Biochemist: The target is the molybdopterin synthase sulfur carrier subunit from a Rhodospirillaceae bacterium: MIKPKVRVVLANSLSRQYTGGKTDFEIEATRVRDILKALQGMFPGIREHLEEETAVSIDGMIYDDAYLQEVTASAEVFFIPKLDAG

Our starting minibinder is: PSKKEIYAALTRETAERLRKVVEKKGGKFAKDILKIVQAILNAGEFPEKETNDLIDALEELSAEIRKAGSKDKEIKKLIVLIILALMKHLVAH

The two are predicted to dock like this:
């Protein structure tokens, strides 16, 4: 069964450190955890940084802990700096 | 309006809100925040390089604010919203 592709965008500092500057990805996923697994497979070490230093925006809603959040086809998922805003 | 225009307008609107909050409250990061806000308001159409430079500056500022343990949730929320709007602007089309 083919999972839907979602758009994933990484913050610039994260991209420079782990992906060689690539910020925009299409990833097959139904939950944020699938995104974390895929990114870790491509870029060793990135998952711990994503979990500790970023919050996640899914279609405009911001989650400090998004691990189990569902994503749908055409979702736009942004990894942004974690500021503990609330 | 296009998605790029929508996110550019949202970025400017949110930056003006942040400016007003910071001018009223002051604080440790007030000067740094106001410099970035002024750069946002001067950026015009947010060309790709300038947009990336603004995101970089805001990411650096965010790290300093988090390290300092700031309790100002309103300022933090506005900074996060500006970063998100700039990132959305950058990838829109």
């Amino acid at each position: 069964m083919i999972k839907p592709k979602v758009r994933v965008v990484l913050a610039n500092s994260l991209s420079r450190q782990y992906t060689g500057g690539k910020t925009d990805f299409e990833i097959e996923a139904t939950r944020v955890r699938d995104i974390l697994k895929a990114l870790q497979g491509m870029f060793p070490g990135i998952r711990e940084h994503l979990e500790e230093e970023t919050a996640v925006s899914i279609d405009g809603m911001i989650y400090d802990d998004a691990y189990l959040q569902e994503v749908t086809a055409s979702a736009e998922v942004f990894f942004i700096p974690k500021l503990d805003a609330g | 309006p296009s998605k790029k225009e929508i996110y550019a307008a949202l970025t400017r609107e949110t930056a003006e809100r942040l400016r007003k909050v910071v001018e009223k409250k002051g604080g440790k990061f007030a000067k740094d925040i106001l410099k970035i806000v002024q750069a946002i308001l001067n950026a015009g159409e947010f060309p790709e390089k300038e947009t990336n430079d603004l995101i970089d500056a805001l990411e650096e500022l965010s790290a300093e604010i988090r390290k300092a343990g700031s309790k100002d949730k309103e300022i933090k929320k506005l900074i996060v919203l500006i970063i998100l709007a700039l990132m959305k602007h950058l990838v829109a089309h």

How does it sit?

Structural biologist: The structures, and every verdict on binding, are computed rather than measured. The binder's third helix makes polar contacts around target Asn12, Ser13 and Arg16. Its fourth lays mostly nonpolar side chains across target strand residues including Val9, Phe78 and Ile80. Both reach the target loop around Leu83.

Biochemist: The first round is R66Y/K73F. Binder Arg66 forms salt bridges with target Glu53 and Asp84; Lys73 grazes target Ala85. Would this tighten or loosen the grip?

Structural biologist: Loosen it, by prediction. Tyr66 meets target Ala85 and Gly86, and Phe73 meets target Asp84. Packing on target Leu83 thins, but neither substitution can be singled out.

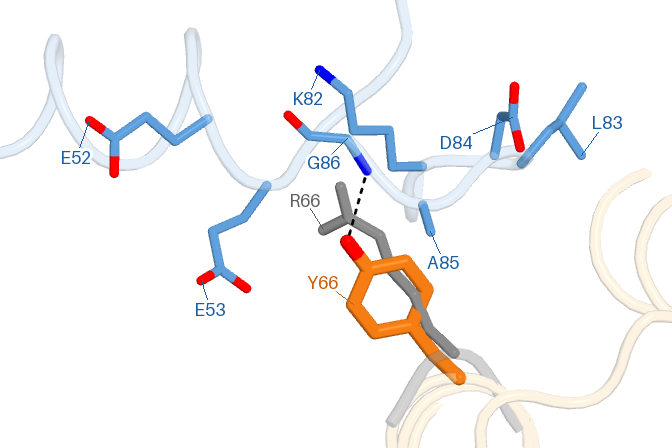
R66Y near target Glu53, Asp84 and Ala85, with the old side chain gray, the new orange and target residues blue. Here and below, any dashes link polar atoms that lie close in one sampled model; the text goes by what most predictions agree on, which may be fewer bonds.

Biochemist: Binder Val91 rests against target Arg7, Val9 and Phe78. Tighter or looser binding after V91D?

Structural biologist: Much looser, as modelled. Aspartate pairs with target Arg7, but lost nonpolar packing and repulsion from target Asp24 and Glu76 probably outweigh that.

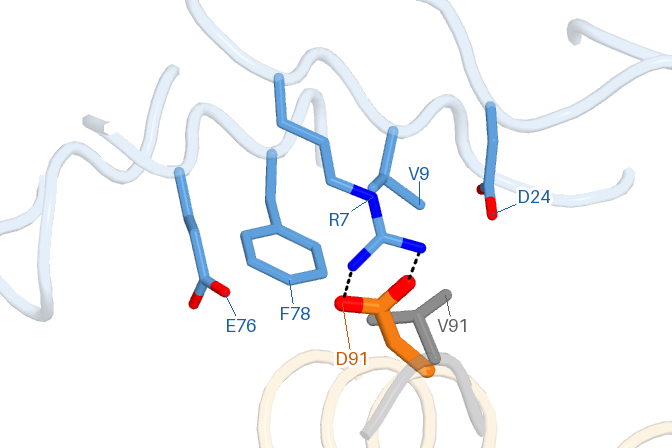
V91D among target Arg7, Asp24 and Glu76.

Biochemist: Binder Glu59 hydrogen-bonds to target Asn12 and Ser13, while Met87 covers target Val9, Phe78 and Ile80. What happens to binding with E59H/M87E?

Structural biologist: Predicted binding falls sharply, and no reliable binding arrangement emerges. Burying a charge or disturbing those hydrogen bonds could be responsible.

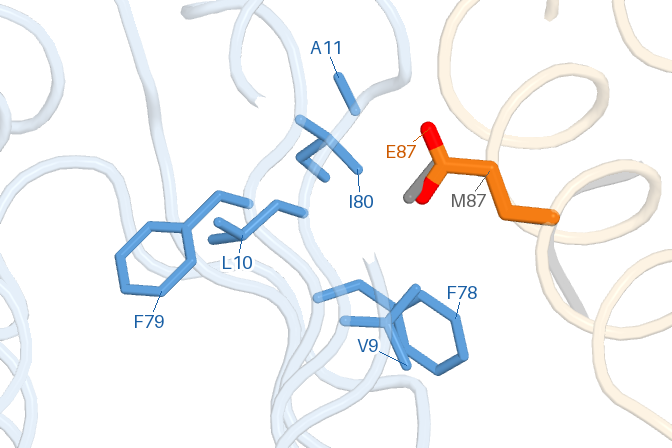
M87E beside target Val9, Phe78 and Ile80.

Biochemist: Binder Lys88 leans on target Phe78. Should K88W bind worse than the running best?

Structural biologist: Yes, it is predicted to. Tryptophan keeps that contact and adds target Gly60, so the contacts don't explain the decline.

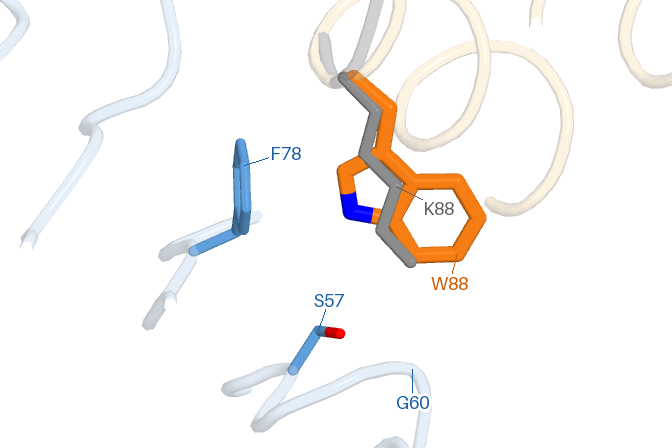
K88W near target Gly60 and Phe78.

Biochemist: Binder Leu84 nestles against target Ser57, Ile62 and Phe78. Is binding diminished with L84A?

Structural biologist: Yes, greatly, in the prediction. Alanine only brushes target Ile62 and Ile80. Neighbouring binder residues gain contacts, but apparently cannot replace leucine's bulk.

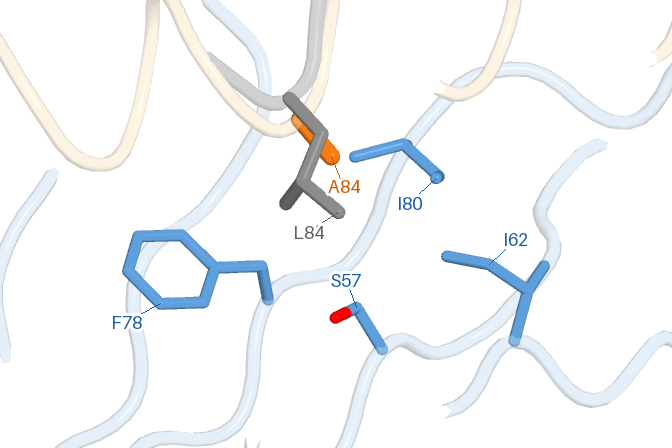
L84A facing target Ser57, Ile62 and Phe78.

Biochemist: Binder Ile55 touches target Asn12, and Lys88 target Phe78. Would I55F/K88R tighten or loosen the grip?

Structural biologist: Neither, likely; computed binding is about the same. Both keep their partners. Phe55 adds target Ala11 while binder Glu59 loses some contacts there, perhaps an even trade. The start remains the running best.

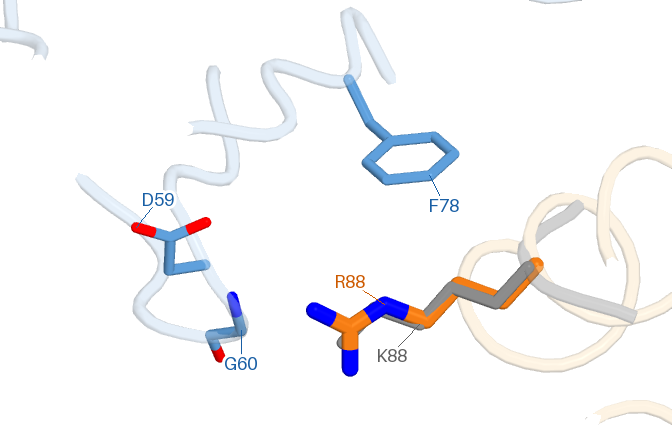
K88R beside target Gly60 and Phe78.

Biochemist: Besides its salt bridges, binder Arg66 hydrogen-bonds to the backbone of target Glu52 and Lys82. Tighter or looser after R66S alone?

Structural biologist: Neither, really, as modelled, and it isn't kept. Serine scarcely reaches target Ala85, while binder Lys76 picks up the target Lys82 backbone. Arginine's contacts seem dispensable, so their loss alone probably doesn't explain the first round.

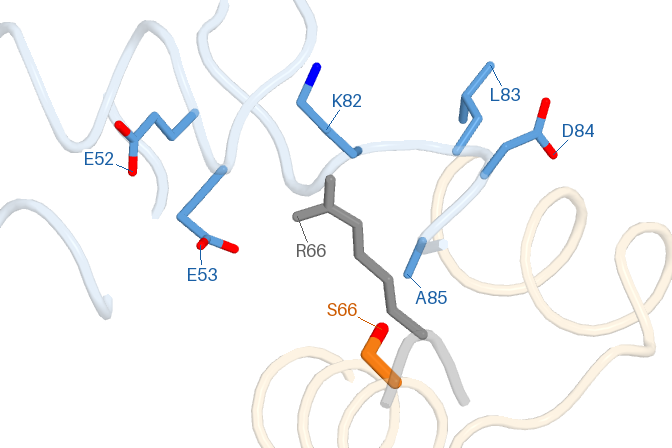
R66S near target Glu53, Lys82 and Ala85.

Biochemist: Back to binder Leu84, against target Ser57, Ile62 and Phe78. What happens with L84W?

Structural biologist: Expected binding drops steeply. Tryptophan hydrogen-bonds to target Ser57 and contacts target Gly60 and Phe78, but leaves Ile62. The large ring probably fits this site poorly.

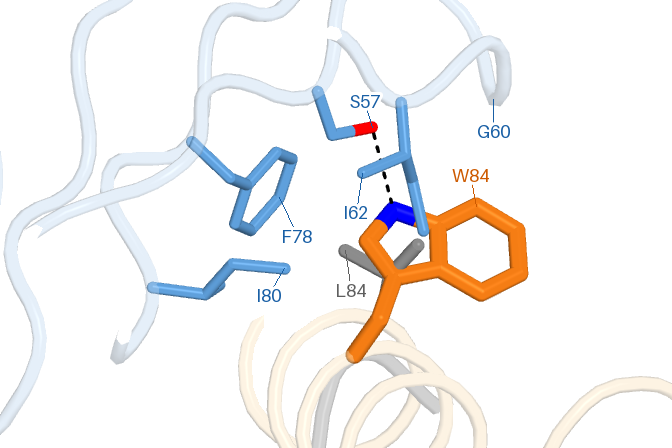
L84W among target Ser57, Gly60, Ile62 and Phe78.

Biochemist: Should L84T, replacing the same leucine, bind worse than the running best?

Structural biologist: Yes, far worse, by prediction. Threonine hardly reaches target Ser57 and Ile80. With alanine and tryptophan, that suggests leucine's size and shape both matter.

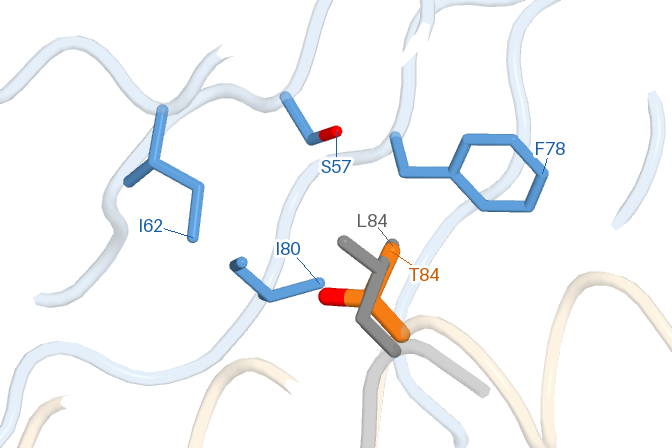
L84T near target Ser57 and Ile80.

Biochemist: Binder Glu59 holds the backbone of target Asn12 and Ser13; Ile65 touches target Leu83. Is binding diminished with E59P/I65L?

Structural biologist: Yes, modelled binding is severely diminished. Pro59 touches target Pro81 but loses the hydrogen bonds, and Leu65 makes no lasting contact. Proline may also distort the helix, though the effects aren't separable.

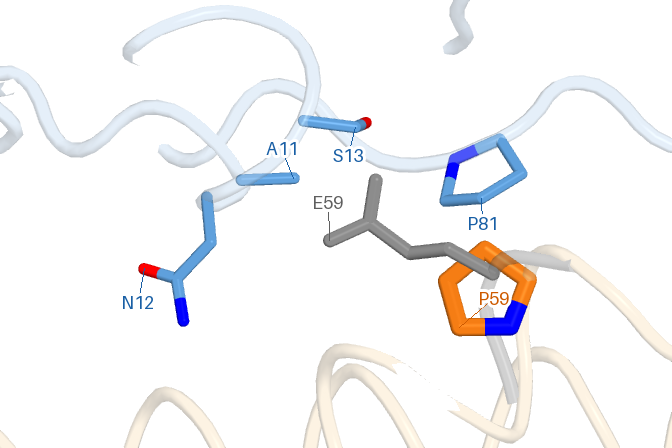
E59P beside target Asn12, Ser13 and Pro81.

Biochemist: Binder Asn52 hydrogen-bonds to target Asn12, and Lys76 to the target Leu83 backbone. Would N52H/K76W tighten or loosen the grip?

Structural biologist: Loosen it, the prediction says. His52 still bonds to target Asn12. Trp76 lies against target Leu83 and Asp84 without the backbone bond, one possible cause.

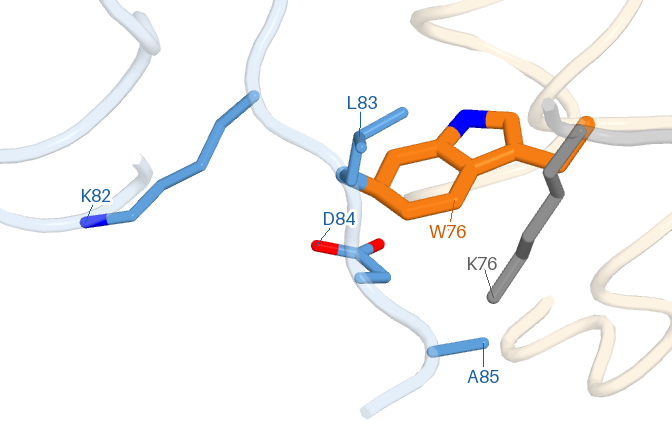
K76W against target Leu83 and Asp84.

Biochemist: Binder Ile79 contacts target Leu83, and Val91 target Arg7, Val9 and Phe78. Tighter or looser after I79L/V91I?

Structural biologist: Tighter, as computed, making this the running best. Leu79 only skims target Leu83, while Ile91 keeps valine's partners. Its extra carbon may fill the patch better, but the gain belongs to the pair.

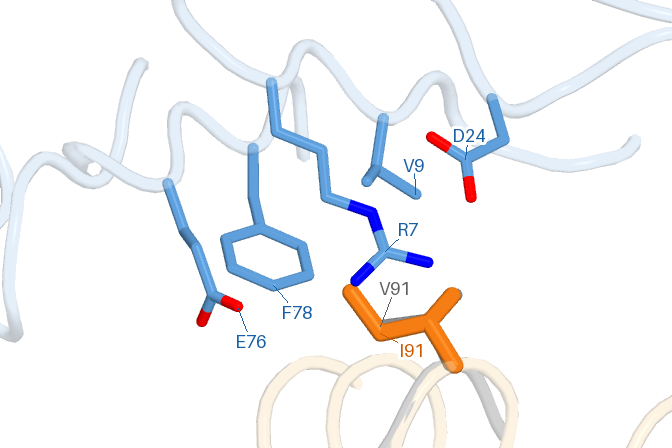
V91I against target Arg7, Val9 and Phe78.

Biochemist: Binder Lys77 and Leu90 have no consistent target contact. What happens on adding K77L/L90R?

Structural biologist: Predicted binding goes up, and both carry forward. Leu77 brushes target Ile62 and Leu83. Arg90 hydrogen-bonds to target Asn12, which binder Asn52 releases. Arginine's polar reach or leucine's nonpolar surface could be helping.

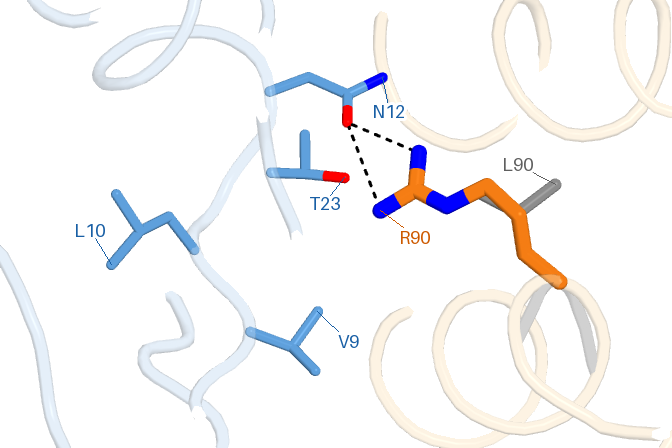
L90R near target Asn12 and Thr23.

Biochemist: Binder Ile55 touches target Asn12, and Arg66 still pairs with target Asp84. Should I55L/R66L bind worse than this running best?

Structural biologist: Yes, worse in the model. Leu66 settles on target Leu83 and Ala85, while Leu55 nearly loses target Asn12. Since serine was tolerated at 66, I suspect position 55, without proof.

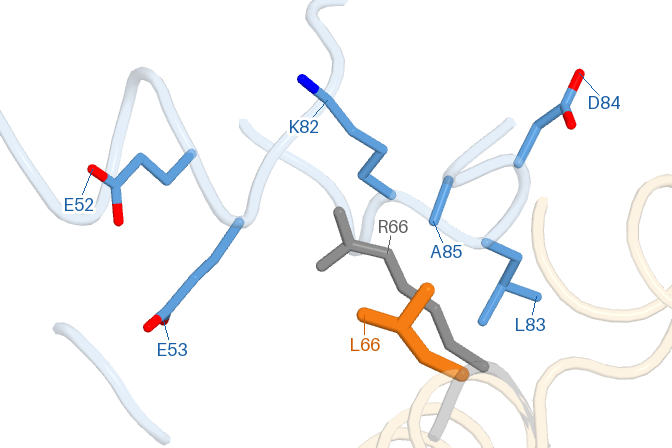
R66L near target Leu83, Asp84 and Ala85.

Biochemist: Binder Asp56 hydrogen-bonds to target Asn12 and forms a salt bridge with target Arg16. Is binding diminished with D56N?

Structural biologist: No, it is predicted to be enhanced, and this becomes the running best. Asparagine hydrogen-bonds to both, and binder Asn52 regains target Asn12. A neutral amide may cost less to strip of water while still serving this polar site.

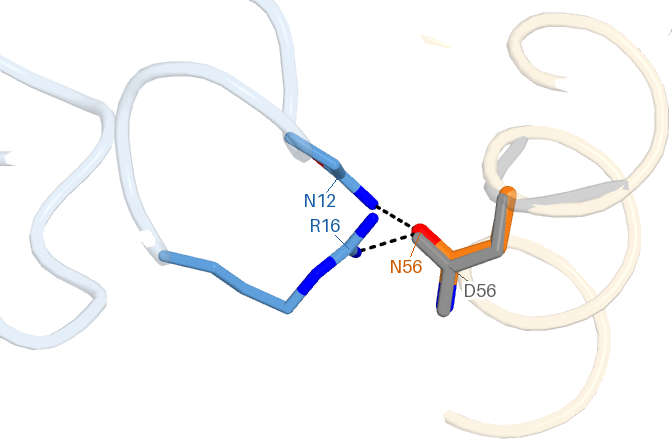
D56N beside target Asn12 and Arg16.

Biochemist: Binder Ile55 meets target Asn12, and Met87 spans target Val9, Phe78 and Ile80. Would I55L/M87F tighten or loosen the grip?

Structural biologist: Loosen it, as modelled. Phe87 keeps those partners and adds target Ala11, but binder Val80 loses target Ile80, and Leu55 again pulls back. Either the rigid ring or the recurring I55L could be responsible.

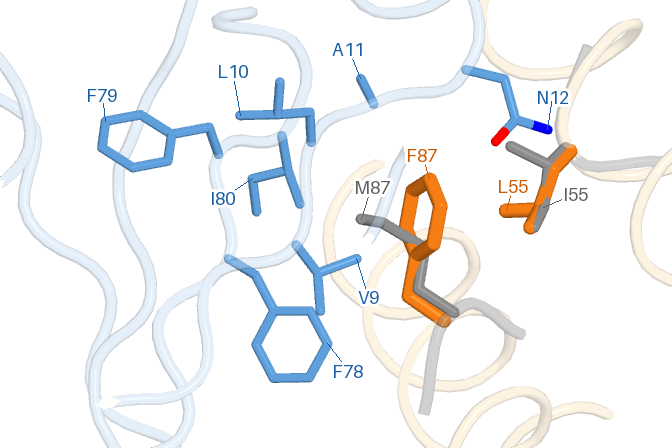
I55L/M87F near target Val9, Asn12, Phe78 and Ile80.

Biochemist: Binder Arg90 bonds to target Asn12, and Ile91 covers target Arg7, Val9 and Phe78. Tighter or looser after R90L/I91Q?

Structural biologist: Looser, by prediction. Leu90 finds no stable partner. Gln91 hydrogen-bonds to target Arg7 and Asp24 but leaves Phe78. The new bonds apparently don't repay the combined losses.

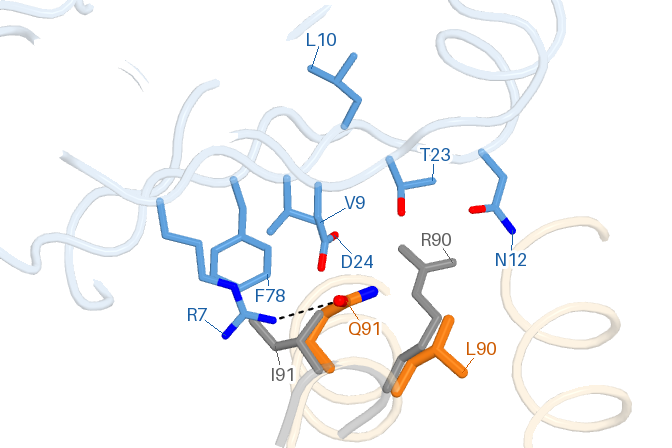
R90L/I91Q among target Arg7, Asn12, Asp24 and Phe78.

Biochemist: Binder Ile83 sits on target Pro81, and Ile91 on that same patch. What happens with I83Y/I91Q?

Structural biologist: Computed binding goes down. Tyr83 adds target Ile80; Gln91 touches target Val9 and Phe78 and bonds to Asp24. Binder Arg66 and Lys76 lose polar links to the target loop. Glutamine features in two declines, hinting that 91 prefers a nonpolar residue, but it is never changed alone.

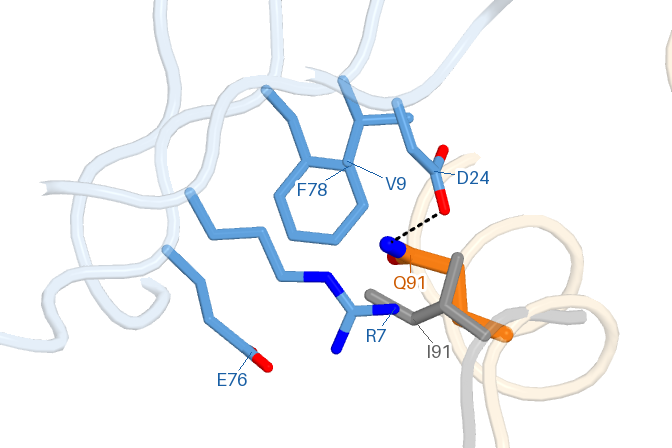
I91Q beside target Val9, Asp24 and Phe78.

Biochemist: Which design is best overall?

Structural biologist: The one carrying D56N/K77L/I79L/L90R/V91I, predicted to bind far better than the start, with a confidently modelled interface: PSKKEIYAALTRETAERLRKVVEKKGGKFAKDILKIVQAILNAGEFPEKETNDLINALEELSAEIRKAGSKDKEIKLLLVLIILALMKHRIAH

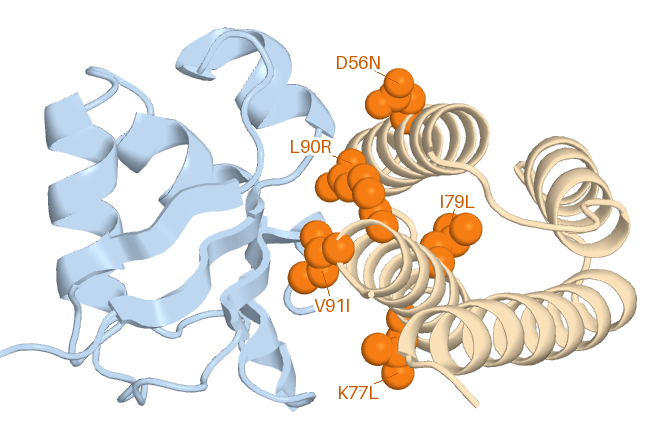
The final complex, with the target pale blue, the binder pale orange and substituted side chains as orange spheres.

Biochemist: So what does this target want from a binder?

Structural biologist: The predictions favor well-fitted nonpolar side chains over the target strands around Val9, Phe78 and Ile80. Leucine at binder position 84 is the clearest case, accompanied by methionine at 87 and isoleucine or valine at 91. Around target Asn12, Ser13 and Arg16 they favor hydrogen-bonding partners: binder Asn56 and probably Glu59 and Arg90, with Ile55 packed alongside. The evidence at 55, 59, 87 and 90 comes only from paired substitutions.

They disfavor shrinking or greatly enlarging binder Leu84, aspartate at 91 and tryptophan at 88, and, less certainly, charge at 87 or proline at 59. Salt bridges appear negotiable: binder position 66 tolerates serine, and 56 does better with a neutral amide.